Changing a minibinder against a bacterial DUF5655 domain

The target is a DUF5655 domain-containing protein from bacteria.

Target sequence: MVETQITIDSHFQGKGENVKVIYDRLLSSLRAFGHVHEAPKKGSIHLDHKSGFAGVYLRKNHILLHFRTEYAIDSSRIQKQQQLSARRFKHTVRLDGTSQIDSELLSWLKNAYLLAS

Starting binder sequence: SKEEEYEELEKEFEKLDFIYDILDIKIDRLRRYLKRLRKENGEDEEGEYSEEEQALYVILDILKIKREKTSEKMDKVEDKMEKLQKQ

The predicted pose of the binder on its target:
């Protein structure tokens, strides 16, 4: 029997074509901050610098993006927010298209990226 | 029912995900502390670890093992959920 390997590409099986377009744009934008390592897990793709700064869950037609900041973000774009400690908050943002990868989102992700330095 | 079993697995995954996040934060904090400690101890000249540094690296390794075991548990939960959807 052939064992299925968990790869970045395997996460896109069964997903709409736009999902890869969104992911590739997100990754490209994040790499403007510096080094980003893709760590594919069974159910998600972790994005690492020195440590993990974001998690990506691929759905059929969208992406759920998780990241941690030192502050609670007050925005309707935050679908879910969970306080992990006094100065760490995990946020979930839904991405339906590349236009949502804008300067606001990237400013939040820059905070997450720098925390993982 | 399958629906109830799936929901229970989702709850278990969420618990493990939270534990994973907590471990990840602790590992990052300890890693940063060790980086500062080695710099203060003049690592750029010698490279040998003090007794304190050695002990903290053991703790860091233990946390990393716990994080990996949590990740493995999460994988098993996802496997079960995937199998339920195929039935």
């Amino acid at each position: 029997m052939v064992e299925t390997q968990i790869t970045i590409d395997s996460h896109f099986q069964g997903k709409g074509e736009n999902v890869k377009v969104i992911y590739d744009r997100l990754l490209s934008s994040l790499r403007a901050f510096g080094h980003v390592h893709e760590a594919p897990k069974k159910g998600s793709i972790h994005l690492d610098h020195k440590s993990g700064f974001a998690g990506v869950y691929l759905r059929k037609n969208h992406i759920l993006l998780h990241f941690r900041t030192e502050y609670a973000i007050d925005s309707s774009r935050i679908q879910k927010q969970q306080q992990l400690s006094a100065r760490r908050f995990k946020h979930t943002v839904r991405l339906d298209g590349t236009s949502q990868i804008d300067s606001e989102l990237l400013s939040w992700l820059k905070n997450a990226y720098l925390l993982a330095s | 029912s399958k629906e109830e079993e799936y929901e229970e697995l989702e709850k278990e995954f969420e618990k493990l995900d939270f534990i994973y996040d907590i471990l990840d934060i602790k590992i990052d904090r300890l890693r940063r502390y060790l980086k500062r400690l080695r710099k203060e101890n003049g690592e750029d000249e010698e490279g040998e670890y003090s007794e304190e540094e050695q002990a903290l690296y053991v703790i860091l390794d233990i946390l990393k093992i716990k994080r990996e075991k949590t990740s493995e548990k999460m994988d098993k939960v996802e496997d079960k959920m995937e199998k339920l959807q195929k039935q």

Nothing here was measured in a lab: the structures and the effect of every change are computed predictions.

Step 1 makes the binder changes p.Tyr20Ser/p.Ile22Tyr, and predicted binding is greatly reduced. In the starting design, these first-helix residues rest on the target's strands, Tyr20 on His46 and Ile22 on Leu84. The variant has no reliable pose. Losing a ring at 20 or adding bulk at 22 could be responsible, and the starting design remains the parent sequence.

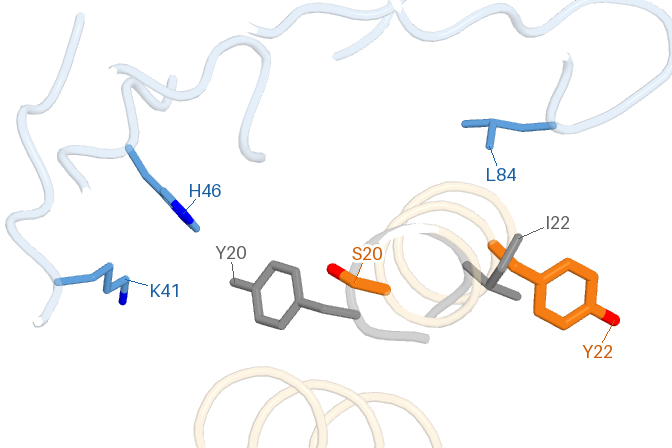
Changes p.Tyr20Ser/p.Ile22Tyr near target Lys41, His46 and Leu84, with old side chains gray, new ones orange and target residues blue. Here and below, any dashes link polar atoms that lie close in one sampled model; the text goes by what most predictions agree on, which may be fewer bonds.

Step 2, p.Arg31Glu/p.Asp79Asn, is predicted to be harmful and is dropped. Arg31 only grazes the target around Lys50 and Ser51, and glutamate makes no lasting contact. On the second helix, neutral Asn79 trades a salt bridge with target Lys42 for a hydrogen bond, plausibly a weaker attraction.

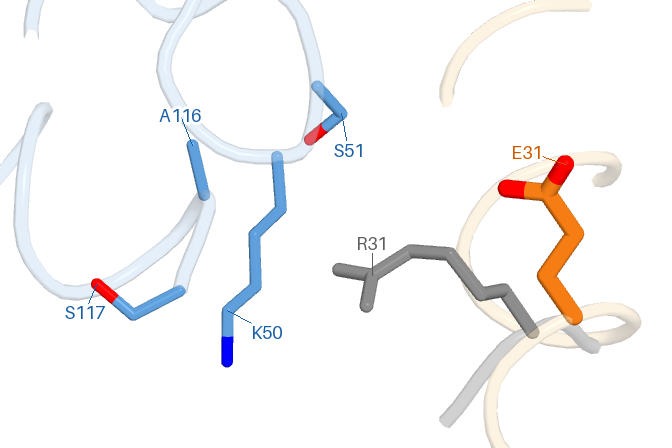
The p.Arg31Glu change beside target Lys50, Ser51, Ala116 and Ser117.

With p.Arg31Tyr/p.Glu78Asn in step 3, computed binding goes down, so the parent sequence stays. Tyr31 finds no stable partner, while position 78 exchanges a faint touch on target Lys42 and Gly43 for a hydrogen bond to Arg59. That gain may not offset losses elsewhere: binder Ile25 leaves target Arg68, and binder Asp28 loses its hydrogen bond to target Ser51.

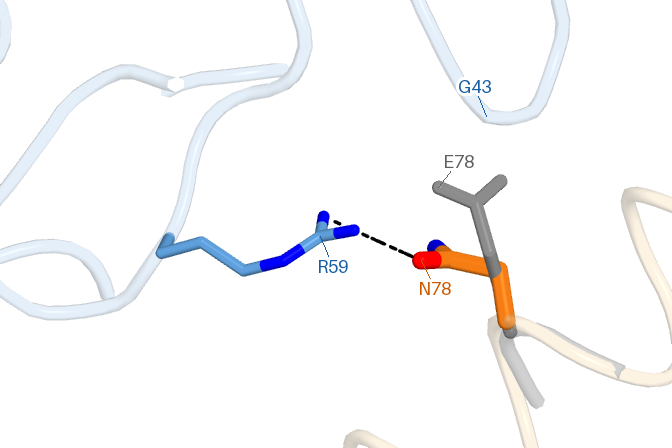
The p.Glu78Asn change near target Gly43 and Arg59, with the old binder laid onto the new pose.

Step 4 introduces p.Ile25Val/p.Ile27Ala, and predicted binding is improved. Valine, one carbon smaller than isoleucine, still sits against target Arg68, Leu84 and Arg88, while position 27 has no regular contact either way. Binder Phe13 gains packing on target Tyr57, and binder Phe18 loses it on target Gln82. The helix may settle a little differently. Both changes enter the parent sequence.

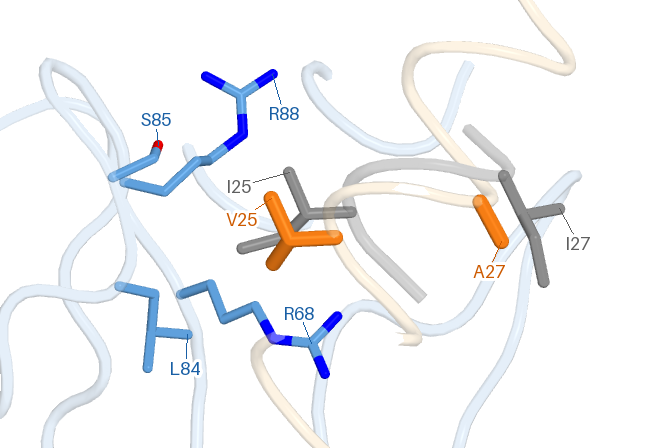
Changes p.Ile25Val/p.Ile27Ala with target Arg68, Leu84, Ser85 and Arg88.

In step 5, p.Ile62Lys/p.Asp75Glu is predicted to be helpful and is carried forward. Position 62 stays off the interface, Glu75 leans on target Lys42 as aspartate did, and binder Phe13 loses its packing on target Tyr57. These contacts do not explain the gain.

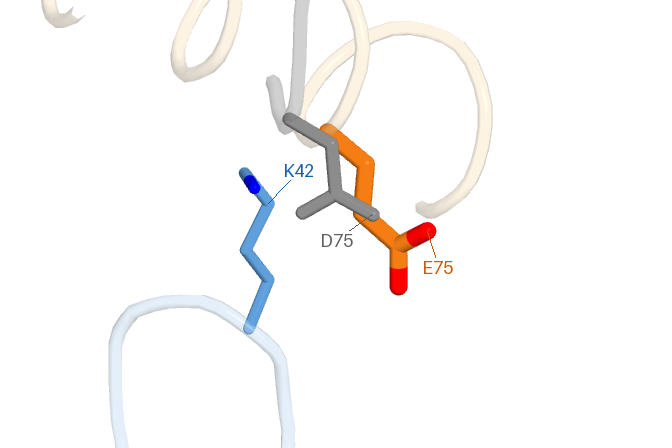
The p.Asp75Glu change next to target Lys42.

Step 6 tries p.Ile22Ala/p.Glu78Gln, and computed binding goes down sharply. Alanine hardly reaches target Leu84, which isoleucine covered. Gln78 now packs against target Lys42 and Gly43, but the pose shifts, and binder Asp28 and Glu82 lose their bonds to target Ser51 and Lys42, respectively. Lost hydrophobic support at 22 is a plausible cause. Neither change is kept.

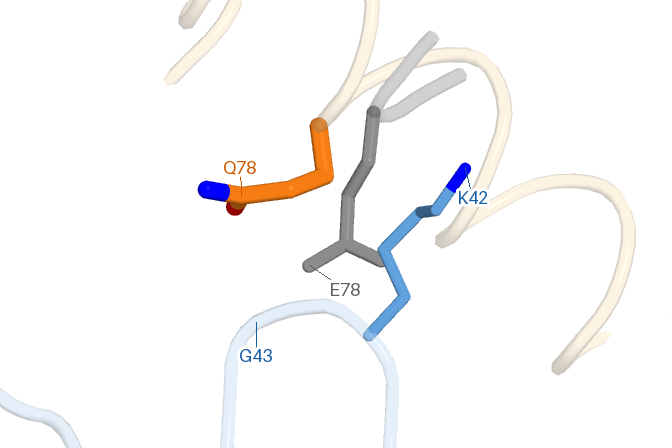
The p.Glu78Gln change beside target Lys42 and Gly43.

Step 7, p.Ile22Tyr/p.Glu75Tyr, is predicted to be very harmful and is discarded. Bulky rings replace the side chains that met target Leu84 and Lys42, and no dependable pose emerges. Tyr22 also featured in step 1, which casts suspicion on it without clearing Tyr75.

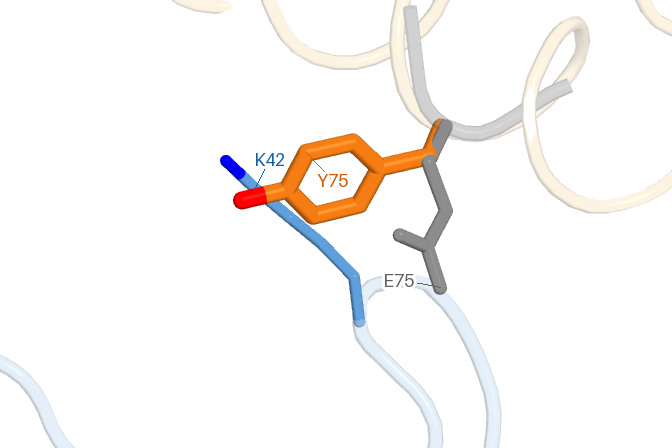
The p.Glu75Tyr change near target Lys42.

After p.Tyr20Asp/p.Asp21Ser in step 8, predicted binding is strongly reduced, and the parent sequence stands. Asp20 gives up the ring's contact with target His46. Asp21 formed salt bridges with target Arg68 and Lys90, whereas serine keeps just a hydrogen bond to Lys90 and packing on Leu84. Both aromatic packing and charge pairing probably matter, though this step cannot separate them.

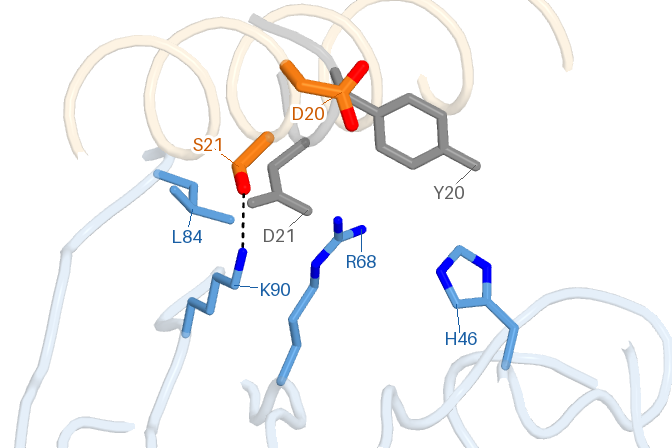
Changes p.Tyr20Asp/p.Asp21Ser among target His46, Arg68, Leu84 and Lys90.

Step 9 brings p.Ile22Trp/p.Asp79Tyr. Computed binding goes far down, and the pair is rejected. The pose is too uncertain to read, but tryptophan may crowd target Leu84, and tyrosine cannot reproduce the salt bridge to target Lys42. Larger and smaller replacements for Ile22 have now fared badly, always alongside another change.

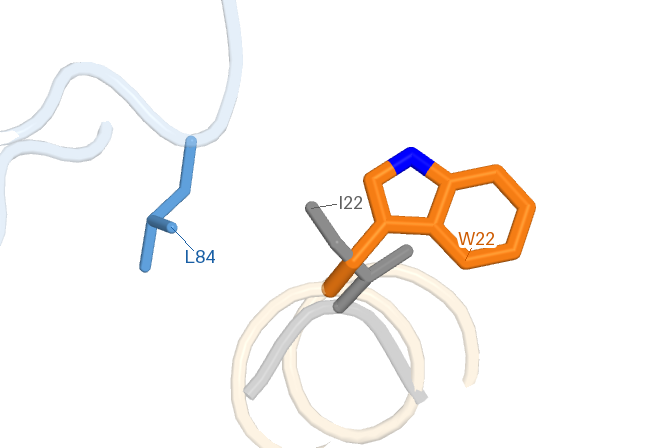
The p.Ile22Trp change beside target Leu84.

Step 10 combines p.Phe13Tyr/p.Asp17Glu/p.Tyr20Trp/p.Glu78His, and predicted binding is improved. Position 13, previously without a lasting contact, now packs against target Tyr57 and hydrogen-bonds to it. The longer Glu17 does both as well, while preserving the salt bridge to target Lys90. Trp20 keeps a ring on target His46, and His78 turns a glancing touch into packing on target Lys42 and Gly43, with a hydrogen bond to the Lys42 backbone. The broader coverage may explain the gain, though no single change can claim it. All four join the parent sequence.

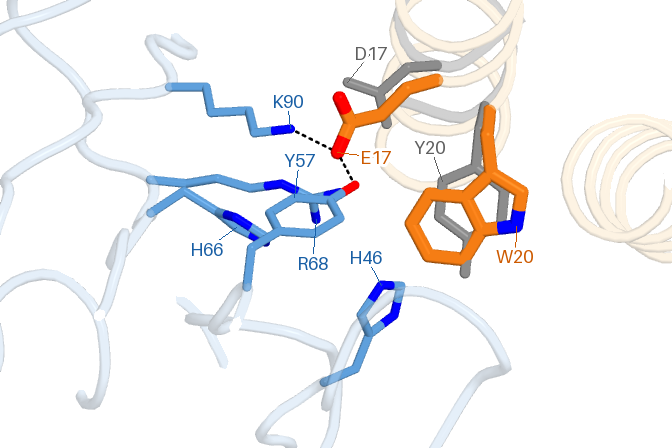
Changes p.Asp17Glu/p.Tyr20Trp with target His46, Tyr57, His66, Arg68 and Lys90.

In step 11, p.Glu3Lys/p.Glu5Arg/p.Ala55Pro is predicted to be harmless. None of these positions engages the target before or after, which probably explains why charge reversals and a proline in a helix make little difference. With no gain, they are not adopted.

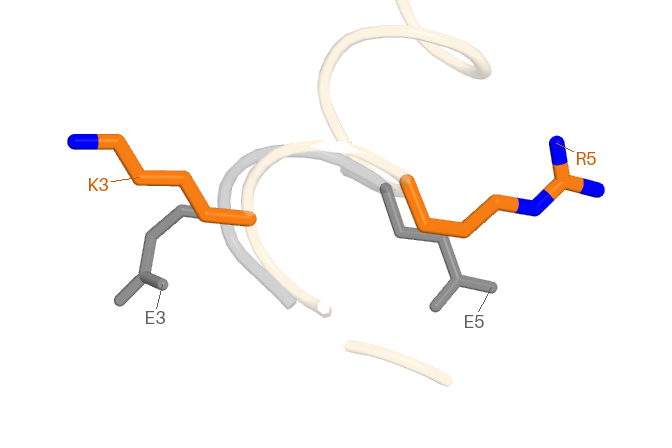
Changes p.Glu3Lys/p.Glu5Arg, with no target residue near enough to draw.

Step 12 makes p.Arg31Asp/p.His78Gln, and predicted binding is essentially unchanged. Position 31 loses its faint touch on target Lys50 and Ser51. Gln78 retains only the packing on target Lys42, while binder Arg32 gains hydrogen bonds to target Ser51 and the Ser117 backbone. The parent sequence stays. This tolerance suggests that the other changes in steps 2, 3 and 6 mattered more than losing Arg31 or adding Gln78.

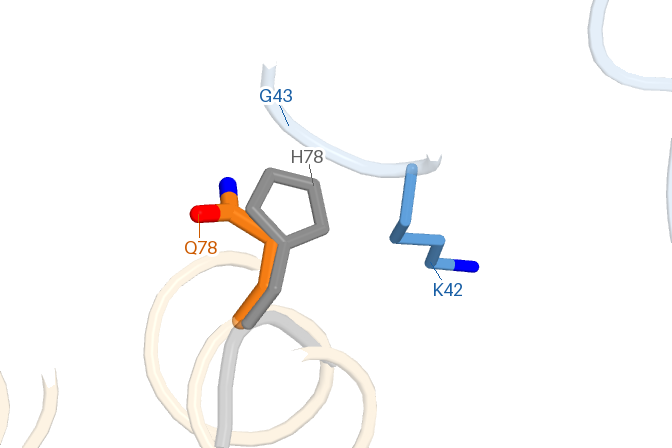
The p.His78Gln change next to target Lys42 and Gly43.

Step 13, p.Glu17Leu/p.Lys35Phe/p.Glu75Asp, is predicted to be severely harmful and is set aside. No trustworthy pose remains. Lys35 had no regular partner, and aspartate at 75 packed on target Lys42 in earlier designs. Leu17 is the likeliest cause, since it can neither pair with target Lys90 nor hydrogen-bond to Tyr57 as glutamate did.

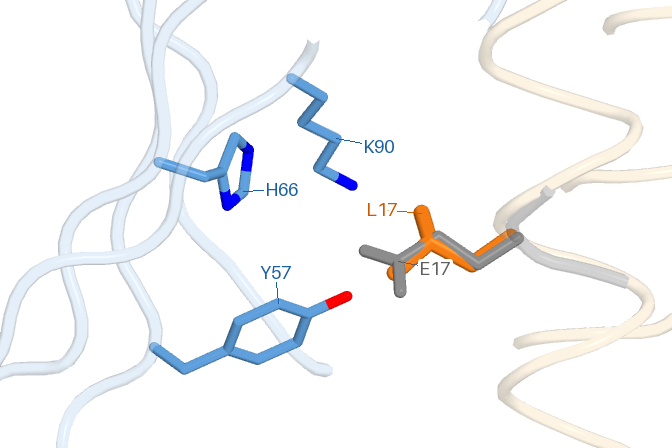
The p.Glu17Leu change near target Tyr57, His66 and Lys90, with the variant laid onto the earlier design's pose.

With p.Glu14Tyr/p.Asp24Lys in step 14, computed binding goes down steeply, and neither change survives. Glu14 merely brushed target Lys80, but Asp24 packed against target Arg68 and formed a salt bridge with it. The variant cannot be placed with confidence. Repulsion between lysine and that arginine is a reasonable explanation, although Tyr14 may contribute.

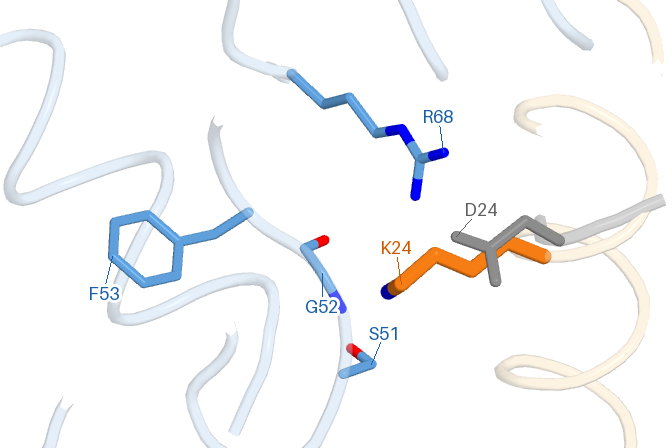
The p.Asp24Lys change near target Ser51, Gly52, Phe53 and Arg68, with the variant laid onto the earlier design's pose.

Step 15 applies p.Arg32Lys/p.Ser71Gln/p.Glu75Asp, which is predicted to be helpful and gives the new parent sequence. Like arginine, Lys32 hydrogen-bonds to the backbone of target Leu115 and lies near the like-charged Arg88. Gln71 adds a slight touch on target Lys41, and Asp75 stays against Lys42. Such small differences leave the gain unexplained, but they suggest Asp75 was not the problem in step 13.

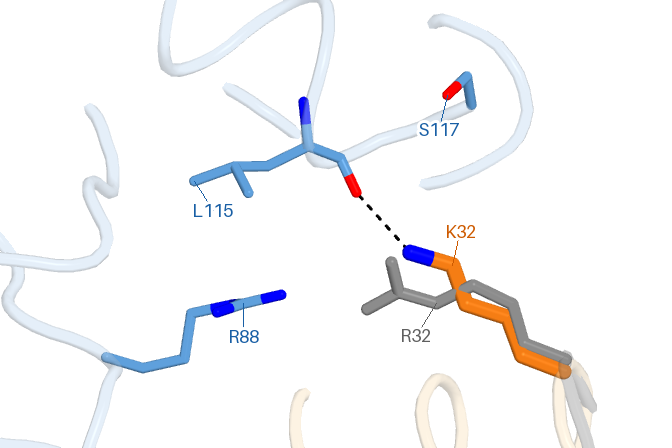
The p.Arg32Lys change with target Arg88, Leu115 and Ser117.

For p.Glu53Gln/p.Gln85Ala in step 16, predicted binding is about unchanged. Both positions lie on the second helix and have no sustained contact with the target in either form. The parent sequence is retained.

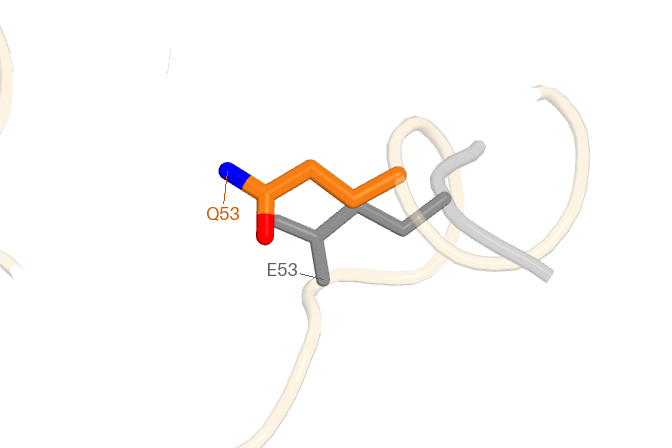
The p.Glu53Gln change, with no target residue close enough to show.

Step 17 tests p.Glu14Asp/p.Val25Ala/p.Gln71Leu, and predicted binding is heavily reduced. Asp14 skims target Lys80 as glutamate did, and Leu71 gains packing on target Lys41. Ala25, however, only grazes target Arg68 and Leu84 and no longer meets Arg88, while binder Asp28 stops packing on target Ser51. Alanine seems too small to fill the space valine occupied. The changes are dropped.

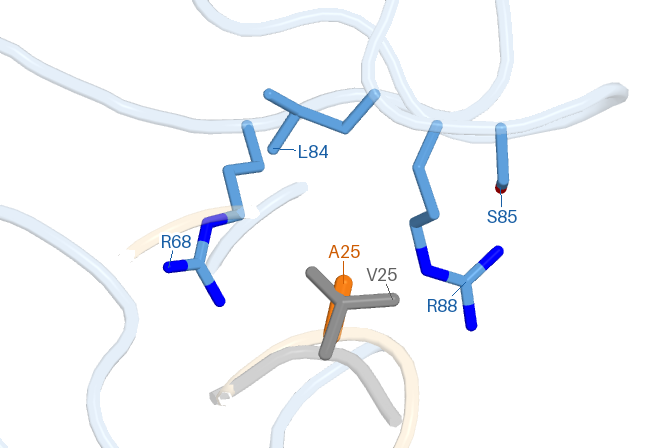
The p.Val25Ala change facing target Arg68, Leu84, Ser85 and Arg88.

In step 18, p.Glu14Trp/p.Val25Trp is predicted to be highly harmful and is not kept. Trp25 lies on target Ser85 and Arg88, leaving Arg68 and Leu84. Trp14 reaches target Tyr57 and His66, while binder Tyr13 loses its hydrogen bond to Tyr57 and binder Glu17 its packing there. The large rings appear to displace useful contacts in making their own.

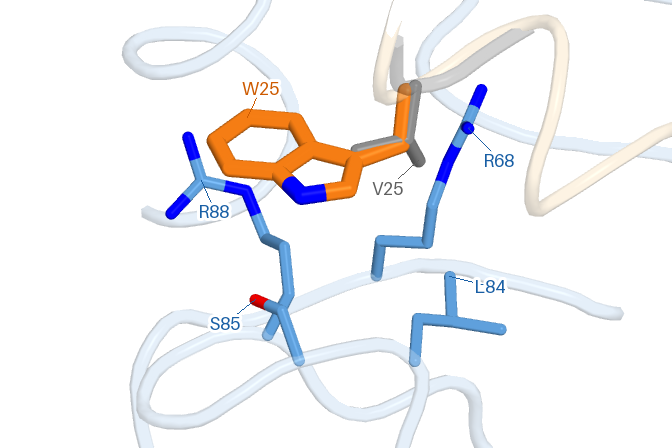
The p.Val25Trp change facing target Arg68, Leu84, Ser85 and Arg88.

Step 19, p.Arg29Asp/p.Ala55Pro, is predicted to be harmless. Arg29 has no persistent contact in the parent sequence, and aspartate creates a salt bridge to target Arg88. Position 55 again stays clear of the target. A new salt bridge evidently need not raise predicted binding, and the parent sequence stays.

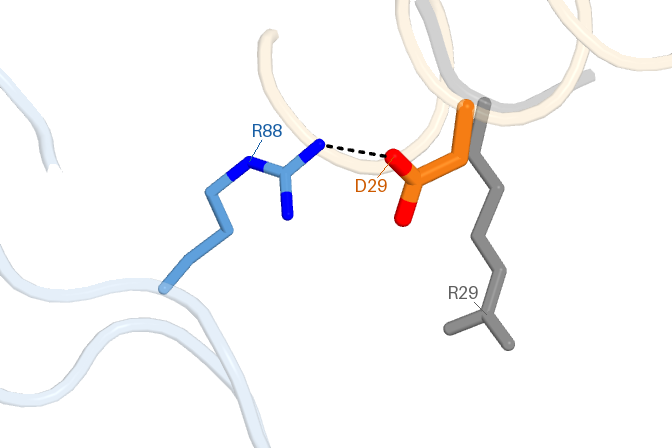
The p.Arg29Asp change beside target Arg88.

The best design is the one from step 15, with a confidently modelled interface and predicted binding greatly improved over the start. It carries p.Phe13Tyr/p.Asp17Glu/p.Tyr20Trp/p.Ile25Val/p.Ile27Ala/p.Arg32Lys/p.Ile62Lys/p.Ser71Gln/p.Glu78His, with position 75 back at its original aspartate.

Final binder sequence: SKEEEYEELEKEYEKLEFIWDILDVKADRLRKYLKRLRKENGEDEEGEYSEEEQALYVILDKLKIKREKTQEKMDKVHDKMEKLQKQ

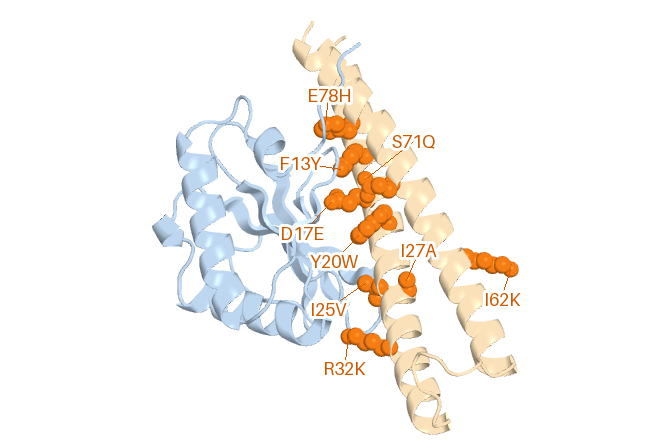
The final complex, with the target pale blue, the binder pale orange and side chains that differ from the start as orange spheres.

The predictions favor a first helix that offers acidic side chains to the basic residues on the target's strands: Glu17 to Lys90, Asp21 to Arg68 and Lys90, and Asp24 to Arg68. Around these, they favor binder rings, with Tyr13 on target Tyr57, Phe18 on Gln82 and Leu84, and Trp20 on His46. Medium, branched hydrophobic residues suit binder positions 22 and 25, near target Leu84. Farther along, binder Asp28 and Lys32 supply hydrogen bonds to target Ser51 and the Leu115 backbone.

On the second helix, the predictions favor surrounding target Lys42 with aspartate or glutamate at 75, histidine or glutamine at 78, and aspartate at 79. They disfavor removing the acids at 17, 21, 24 or 79, losing the ring at 20, and putting alanine or a large aromatic at 22 or 25. Every replacement of Glu14 also came with a large predicted loss. Since changes always arrived in groups, each of these preferences is an inference.